Side-chain substitutions in a nanobody modelled against a LytTR family protein

The target was a LytTR family DNA-binding domain-containing protein from Flavihumibacter, and the sequence used may represent a single domain of it. The site lay mostly on strands and loops, where several arginines sit among aromatic and aliphatic side chains. All structures were predicted, and each effect on binding was judged from a computed interface, with nothing measured.

Target sequence: MKTNYVLFKEKSTQHRISLEAILYVRSNGRHTRMYVGQSMYNISHSIQALLEQPEFANLVQIHRSFAVNICQVTAINRHELFIENLRLPIGRNFSQNVLEAFNNTT

Starting nanobody (VHH, 115 residues): QVQLVESGGGLVQAGGSLRLSCAASGFTDNDYDPYWYRQAPGKEREWVAAIESGDGSTEYADSVKGRFTISRDNAKNTVYLQMNSLKPEDTAVYYCYVIGEGQYWGQGTQVTVSA

Computed backbone of the complex, before any changes:
């Protein structure tokens, strides 16, 4: 049985994060923040660097400033996607890839 | 606590202009992404415009492109929607929406465009 957890270090503290509980990642050019359930973690990686790690395979970049856990997405349209009632933007250059990722989630 | 208050709606004749405002309070800095949405009677709420907090780039729905301009004044923590060349089809409740430390909606402001 495989565990659905990842370990990462924030400052001096090691965290165990459930991959299924990850909602989204937001970058403002100065910080990258990962939202997990009701918690937030500051990430030392850029979104691109984070997405290159194999343990984060469920994260899909949807916008230059956002990546989402595609397994948490409940609906999409041309401009946005939904994690329940949370709305996140889909960048124009990301639309096809996001649609493909959403449709391939089982 | 974060609060969003829209204002500037009203009745205007087709071809006219309105400027909507969204006063944001409770944020510690400018680290939020503001959006305008609208909802016409009997329709789903739809995205209208966005401005990126990082570089200030703007995006618009095709139905309003060239007529509407989103902007922000960081000193006042206020987001604007300048609406020009208004059409009856623009009649809706307009909502401010932000993403930052969470997600927040304003209560909306009515815009009515008469023929």
């Amino acid at each position: 049985m495989k565990t659905n957890y990842v370990l990462f270090k924030e400052k001096s503290t090691q965290h165990r994060i459930s991959l299924e509980a990850i909602l989204y990642v937001r970058s403002n050019g100065r910080h990258t923040r990962m939202y997990v359930g009701q918690s937030m973690y500051n990430i030392s990686h850029s979104i691109q660097a984070l997405l290159e790690q194999p343990e984060f395979a469920n994260l899909v970049q949807i916008h230059r400033s956002f990546a989402v856990n595609i397994c948490q997405v409940t609906a999409i349209n041309r401009h946005e996607l939904f994690i329940e009632n949370l709305r996140l933007p889909i960048g124009r250059n990301f639309s096809q890839n996001v649609l493909e990722a959403f449709n391939n989630t089982t | 606590q974060v609060q969003l208050v829209e204002s500037g709606g009203g009745l205007v004749q087709a071809g006219g202009s309105l400027r909507l405002s969204c006063a944001a309070s409770g944020f510690t800095d400018n680290d939020y992404d503001p959006y305008w949405y609208r909802q016409a009677p009997g329709k789903e709420r739809e995205w209208v415009a966005a401005i990126e907090s990082g570089d200030g780039s703007t995006e618009y729905a095709d139905s309003v492109k060239g007529r509407f301009t989103i902007s922000r004044d960081n000193a006042k923590n206020t987001v604007y929607l300048q609406m020009n060349s208004l059409k009856p089809e623009d009649t809706a409740v307009y909502y401010c929406y932000v993403i930052g430390e969470g997600q927040y909606w304003g209560q909306g402001t009515q815009v009515t465009v008469s023929a």

Residues are numbered sequentially along each chain, without an antibody numbering scheme. In the starting model, the binder's CDR1 aspartates paired with target Arg26 and Arg33, its CDR2 lay against target Arg64 and Ser65, and its CDR3 and framework covered the region around target Arg87. Each variant was made from, and compared with, the best design up to that point, called the template.

Ile99→Val and Gly100→Asn, made together in CDR3, ranked far lower, and the variant could not be placed on the target with confidence. In the template, Ile99 packed against target Phe66 and Leu88, while Gly100 only grazed target Tyr24, Arg26 and Tyr35. Valine is a carbon shorter than isoleucine and may have filled the hydrophobic patch less well, although the two substitutions could not be separated here.

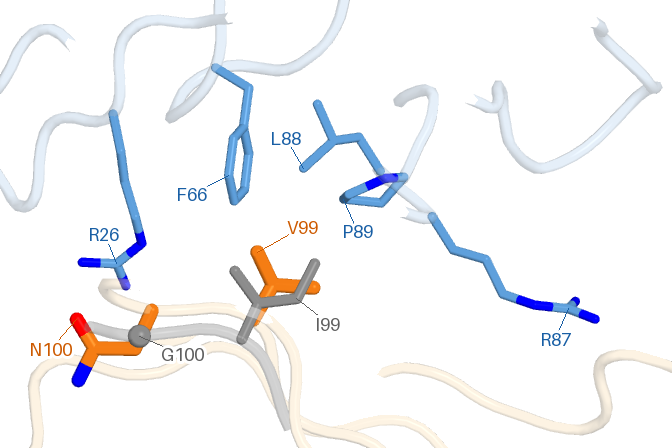
Ile99→Val and Gly100→Asn near target Arg26, Phe66 and Leu88, with old side chains in gray, new ones in orange and target residues in blue. Here and below, any dashes link polar atoms that lie close in one sampled model; the description keeps to bonds found in a majority of the models.

Pairing Gly100→Asn with Glu101→Gly left the ranking about level. Asn100 hydrogen-bonded to target Tyr35, and the backbone of Gly101 to target Tyr24, whereas Glu101 had held no steady contact. Elsewhere, binder Asp29 gained a salt bridge to target Arg33, and binder Asp31 and Gln103 packed against target His31 and Asn85, respectively, but binder Ile99 lost target Phe66. The gains and the loss may have offset each other, and the starting design remained the template.

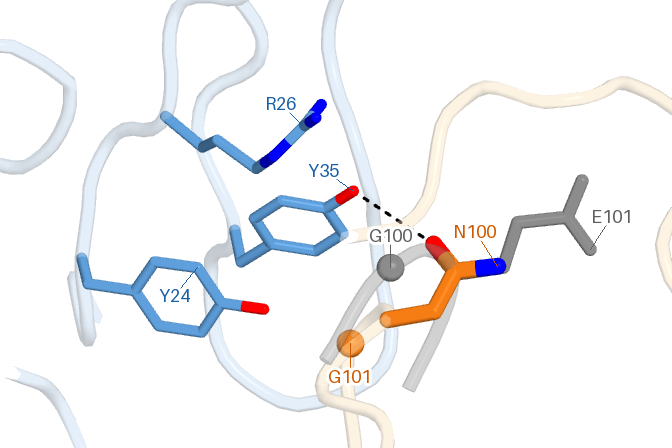
Gly100→Asn and Glu101→Gly with target Tyr24, Arg26 and Tyr35.

Gly102→Gln, also in CDR3, made no appreciable difference to the modelled interface. Neither residue touched the target consistently, so the added amide had no evident partner. Binder Tyr37, in the framework, stopped packing against target Glu80. The substitution was not carried forward.

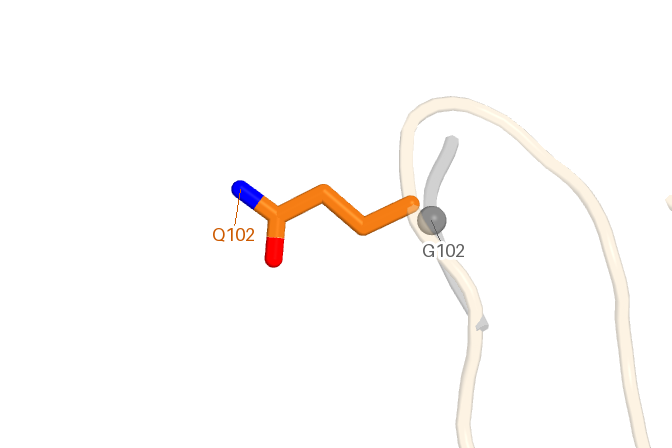
Gly102→Gln, with no target residue close enough to be drawn.

With Gly100→Asn and Gly102→Gln combined, the design ranked lower and had no reliable predicted binding mode. Neither glycine had made substantial contact, so lost contacts offered no explanation. Glycine permits backbone angles that other residues disfavor, and replacing both may have strained the loop in this sequence context.

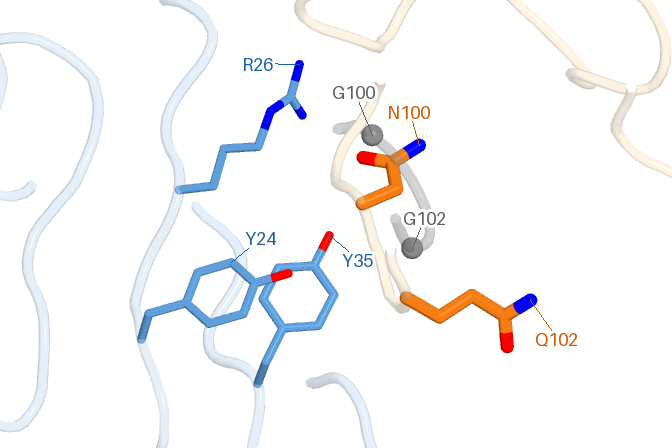
Gly100→Asn and Gly102→Gln beside target Tyr24, Arg26 and Tyr35.

The modelled interface improved when Glu52→Tyr in CDR2 accompanied Gly100→Asn. Glu52 had packed against target Arg64 and hydrogen-bonded to target Ser65. Tyr52 instead packed against and hydrogen-bonded to target His63, a suitable partner for an aromatic ring bearing a hydroxyl. Binder Glu59 gained a salt bridge to target Arg64 and binder Gln103 reached target Asn85, while binder Ile99 lost target Phe66. Asn100 made no steady contact, which suggested that the CDR2 rearrangement mattered more, but Tyr52 was not tested alone. This variant became the template, carrying both substitutions.

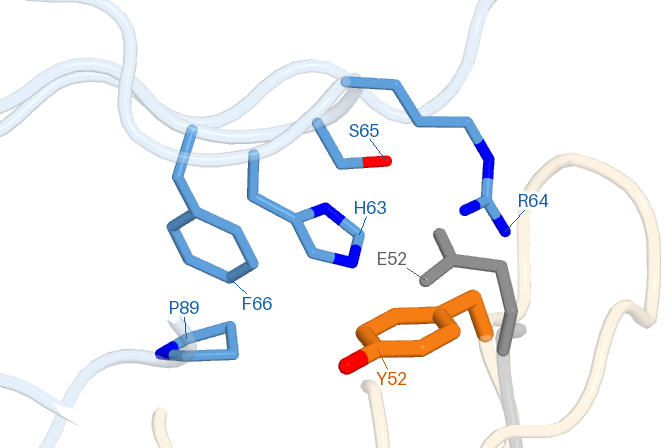
Glu52→Tyr with target His63, Arg64 and Ser65.

Gly54→Ser in CDR2 ranked about the same as the new template and was not kept. Glycine had only brushed target Asn28, whereas serine packed against it and hydrogen-bonded to target Ser65. The small polar side chain apparently fitted, but its added contacts brought no predicted benefit.

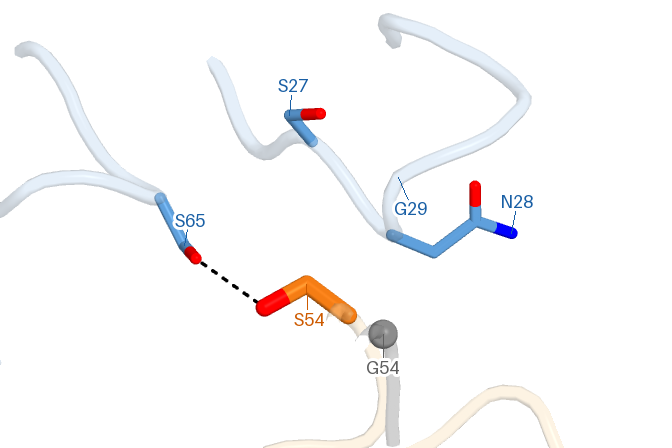
Gly54→Ser next to target Asn28 and Ser65.

Asp33→Asn in CDR1 was expected to hurt binding severely. Asp33 had formed a salt bridge with target Arg26, and without it the prediction settled on no dependable arrangement. Asparagine has nearly the same size and shape but is neutral, so the negative charge was probably what this position contributed.

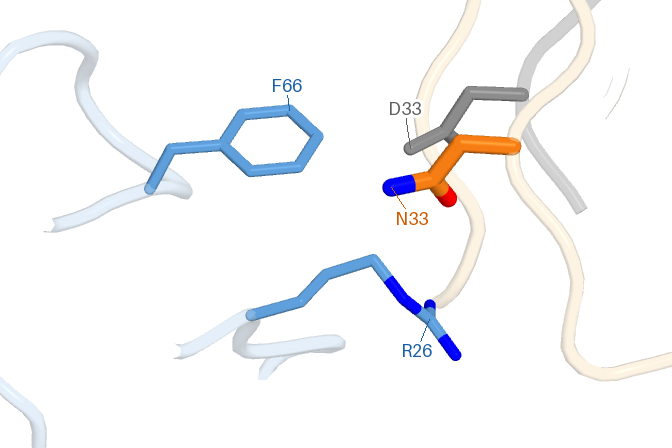
Asp33→Asn with target Arg26 and Phe66.

For Gly54→Asn, the modelled interface deteriorated. Asparagine turned the glancing contact of glycine with target Asn28 into packing and added a hydrogen bond to target Ser65, just as serine had. The contacts therefore did not explain the difference, although the larger side chain may have been harder to accommodate in the turn.

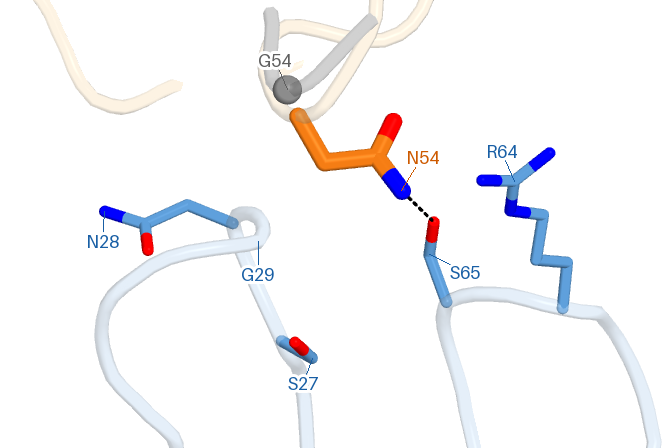
Gly54→Asn near target Asn28, Arg64 and Ser65.

Glu59→Tyr in CDR2, together with Tyr97→His in CDR3, ranked far lower and left the position of the binder uncertain. In the template, Glu59 hydrogen-bonded to target His63 and formed a salt bridge with target Arg64, while Tyr97 packed on target Arg87 and hydrogen-bonded to its backbone. One substitution removed a charge and the other shortened an aromatic side chain, and either could have been responsible.

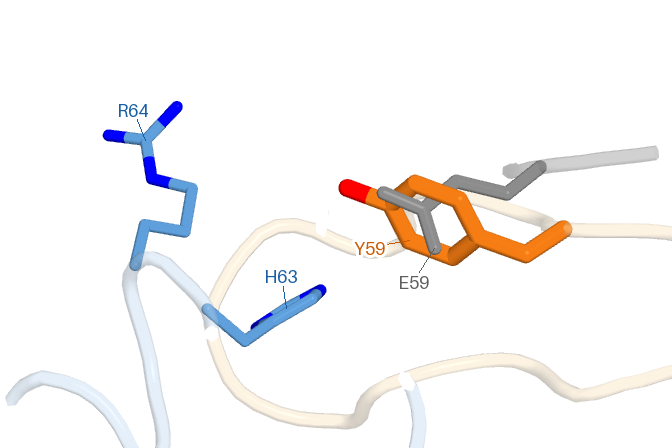
Glu59→Tyr with target His63 and Arg64.

The CDR1 pair Tyr32→Glu and Tyr35→Gln was predicted to hurt binding greatly. Binder Tyr35 had packed against target Pro89, which glutamine scarcely reached. Glu32, like the tyrosine before it, only skimmed target Arg26 and made no salt bridge, although binder Asp29 gained one with target Arg33. Aromatic rings pack well on proline, so losing that contact was a plausible cause, but neither substitution was isolated.

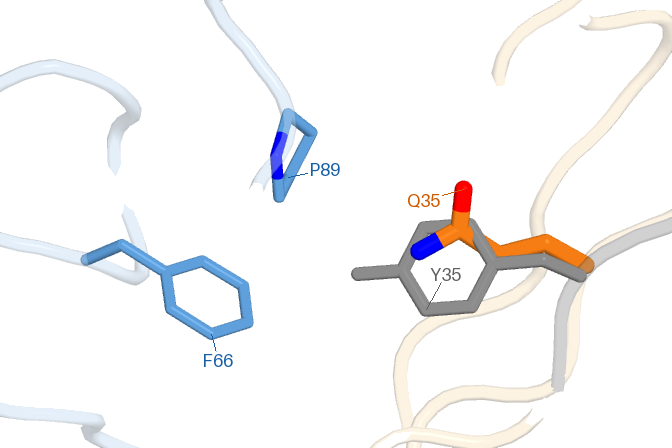
Tyr35→Gln in the binder, with target Phe66 and Pro89.

Tyr97→Val alone ranked far below the template, with no credible placement on the target. A short, branched aliphatic side chain offers neither the flat ring that lay against target Arg87 nor a group able to hydrogen-bond to its backbone. Both losses probably counted.

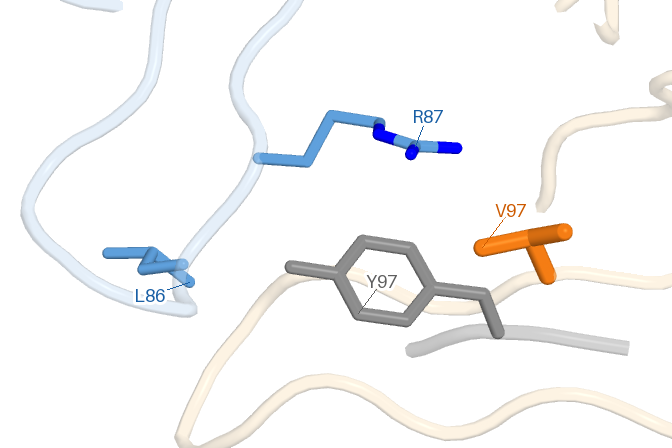
Tyr97→Val with target Leu86 and Arg87.

The modelled interface deteriorated sharply with Glu59→Gln, and the orientation of the binder became uncertain. Glutamine keeps the length of glutamate and could in principle still hydrogen-bond to target His63, but it cannot form a salt bridge with target Arg64. This pointed to charge as the important property at binder position 59.

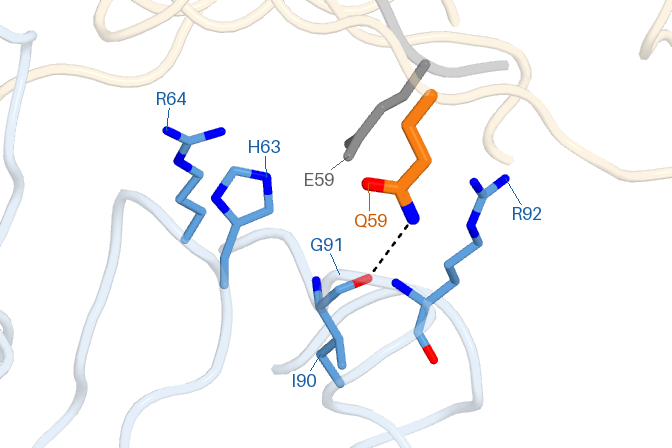
Glu59→Gln near target His63, Arg64 and Arg92.

Ser53→Pro in CDR2 was expected to hurt considerably, and no well-defined complex emerged. The serine had hydrogen-bonded to target Arg26. Proline lacks both a hydroxyl and a backbone NH, and it restricts the backbone, so it may have removed that bond and also distorted the loop carrying Tyr52.

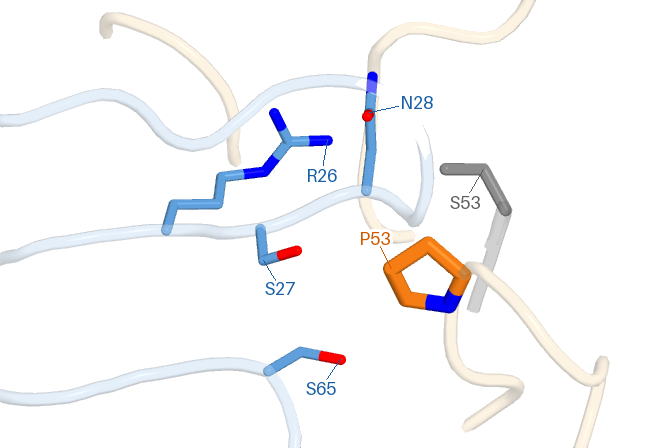
Ser53→Pro with target Arg26, Asn28 and Ser65.

Asn30→Asp in CDR1, combined with the reversion Tyr52→Glu, ranked much lower and could not be positioned reliably. Asn30 had no steady target contact, whereas Tyr52 supplied packing and a hydrogen bond to target His63. Losing the ring was a plausible contributor. However, the starting design had formed an interface with Glu52, so the added charge at position 30 or the presence of Asn100 may also have mattered.

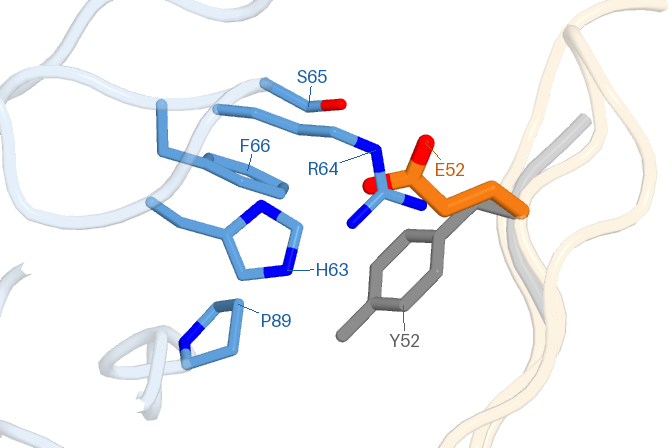
Tyr52→Glu, with the variant laid onto the earlier design's pose, near target His63, Arg64 and Ser65.

Glu59→Gly also ranked far lower, again without a trustworthy model of the complex. It removed the side chain that had engaged target His63 and Arg64. Tyrosine, glutamine and glycine differ widely in size but all lack a negative charge, consistent with a need for the salt bridge.

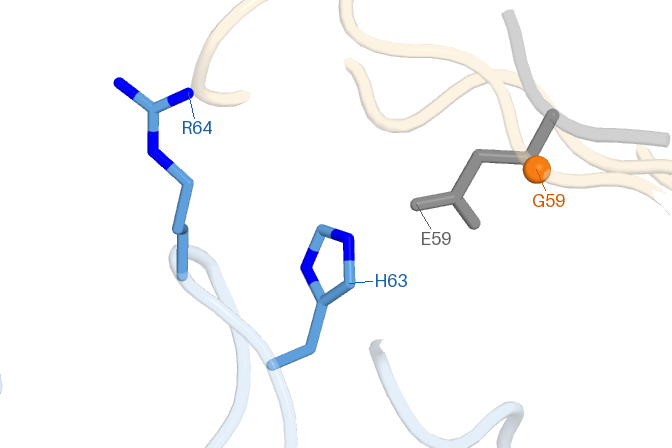
Glu59→Gly with target His63 and Arg64.

With Tyr97→Gln, the modelled interface deteriorated greatly and the binding mode was left unresolved. Glutamine can form hydrogen bonds, but it is shorter and more flexible than tyrosine and has no ring to lay against target Arg87. Polarity alone appeared insufficient.

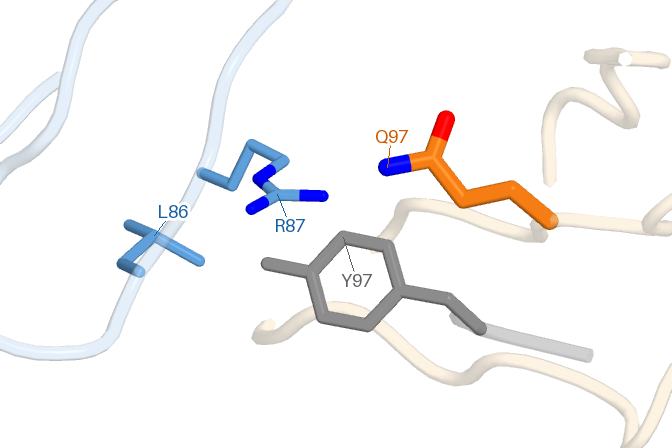
Tyr97→Gln beside target Leu86 and Arg87.

Tyr97→Trp was likewise expected to hurt badly, yielding no convincing complex. Tryptophan is aromatic, but it is bulkier and places its hydrogen-bond donor differently. Taken with the valine, glutamine and histidine variants, this suggested that packing on target Arg87 while bonding to its backbone depended on the particular geometry of tyrosine.

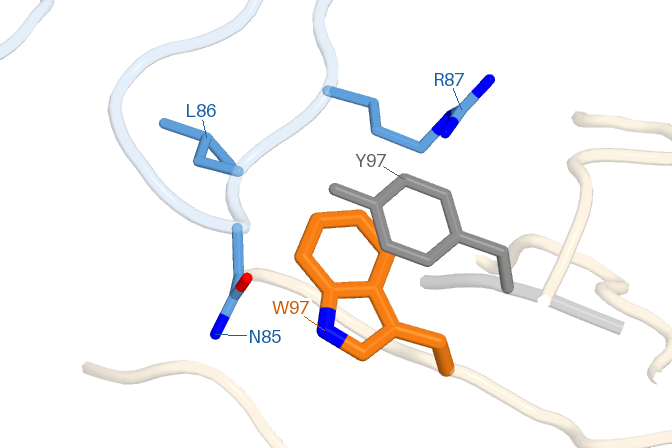
Tyr97→Trp with target Asn85, Leu86 and Arg87.

Glu101→Gly, made alone in the template bearing Tyr52 and Asn100, ranked higher. Glu101 had packed against target Tyr35 in this template. With that side chain gone, the Gly101 backbone hydrogen-bonded to target Tyr24, binder Asn100 hydrogen-bonded to target Tyr35, and binder Asp29 gained a salt bridge to target Arg33. Glycine probably gave CDR3 the room and flexibility to settle against the two tyrosines. The same CDR3 sequence had brought no net gain alongside Glu52, so its value seemed to depend on the rest of the interface. This variant became the template.

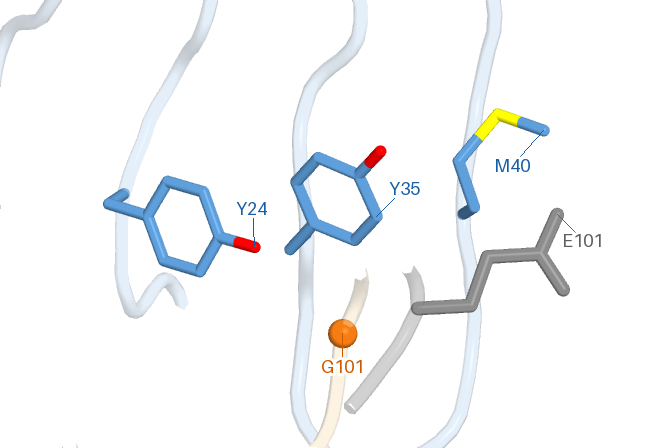
Glu101→Gly with target Tyr24, Tyr35 and Met40.

Gly102→Gln in that template was expected to help, and it was retained. Both glycine and glutamine made only marginal contact with target Leu86, so the contacts did not account for the gain. The substitution had been neutral in the starting design and unfavorable when introduced with Asn100 while Glu101 remained. One possibility was that the new glycine at position 101 supplied the flexibility that position 102 gave up.

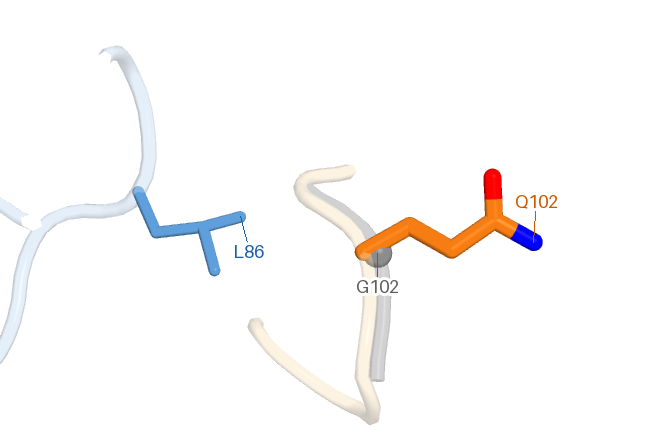
Gly102→Gln next to target Leu86.

The best design overall thus carried Glu52→Tyr, Gly100→Asn, Glu101→Gly and Gly102→Gln. It ranked far higher than the starting nanobody, and its interface was predicted with confidence.

Final nanobody: QVQLVESGGGLVQAGGSLRLSCAASGFTDNDYDPYWYRQAPGKEREWVAAIYSGDGSTEYADSVKGRFTISRDNAKNTVYLQMNSLKPEDTAVYYCYVINGQQYWGQGTQVTVSA

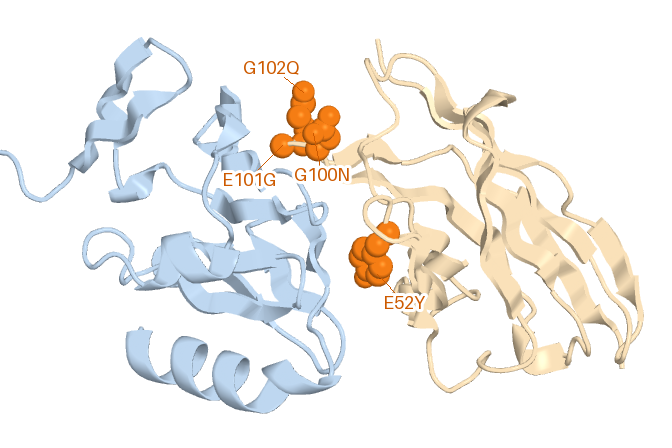
The final complex, with the target in pale blue, the binder in pale orange and the side chains that differ from the start as orange spheres.

Overall, the predictions favored a binder that met this target's arginines with acidic side chains. Binder Asp33, opposite target Arg26, and binder Glu59, opposite target Arg64, did not tolerate even their neutral amide counterparts. Binder Asp29, Asp31 and Asp55 added salt bridges in the final model but were not varied. Aromatic residues carried much of the remaining interface: binder Tyr97 against target Arg87, where no tested replacement served, and, on evidence from paired substitutions, binder Tyr52 against target His63 and binder Tyr35 against target Pro89. Binder Ile99 provided aliphatic packing on target Tyr24, Leu86 and Leu88, and the unvaried framework residues Tyr37, Trp47 and Trp105 covered target His79, Glu80 and Arg87.

In the loops, the predictions favored hydrogen-bonding serine at binder position 53, glycine or serine at 54, and Asn100 and Gln102 when a glycine lay between them to bond with target Tyr24. They argued against neutralizing Asp33 or Glu59, replacing Tyr97, placing proline at 53 or asparagine at 54, and leaving positions 100 to 102 without a glycine. Shortening Ile99 and removing the ring of binder Tyr35 were also disfavored, though each was seen only alongside another substitution.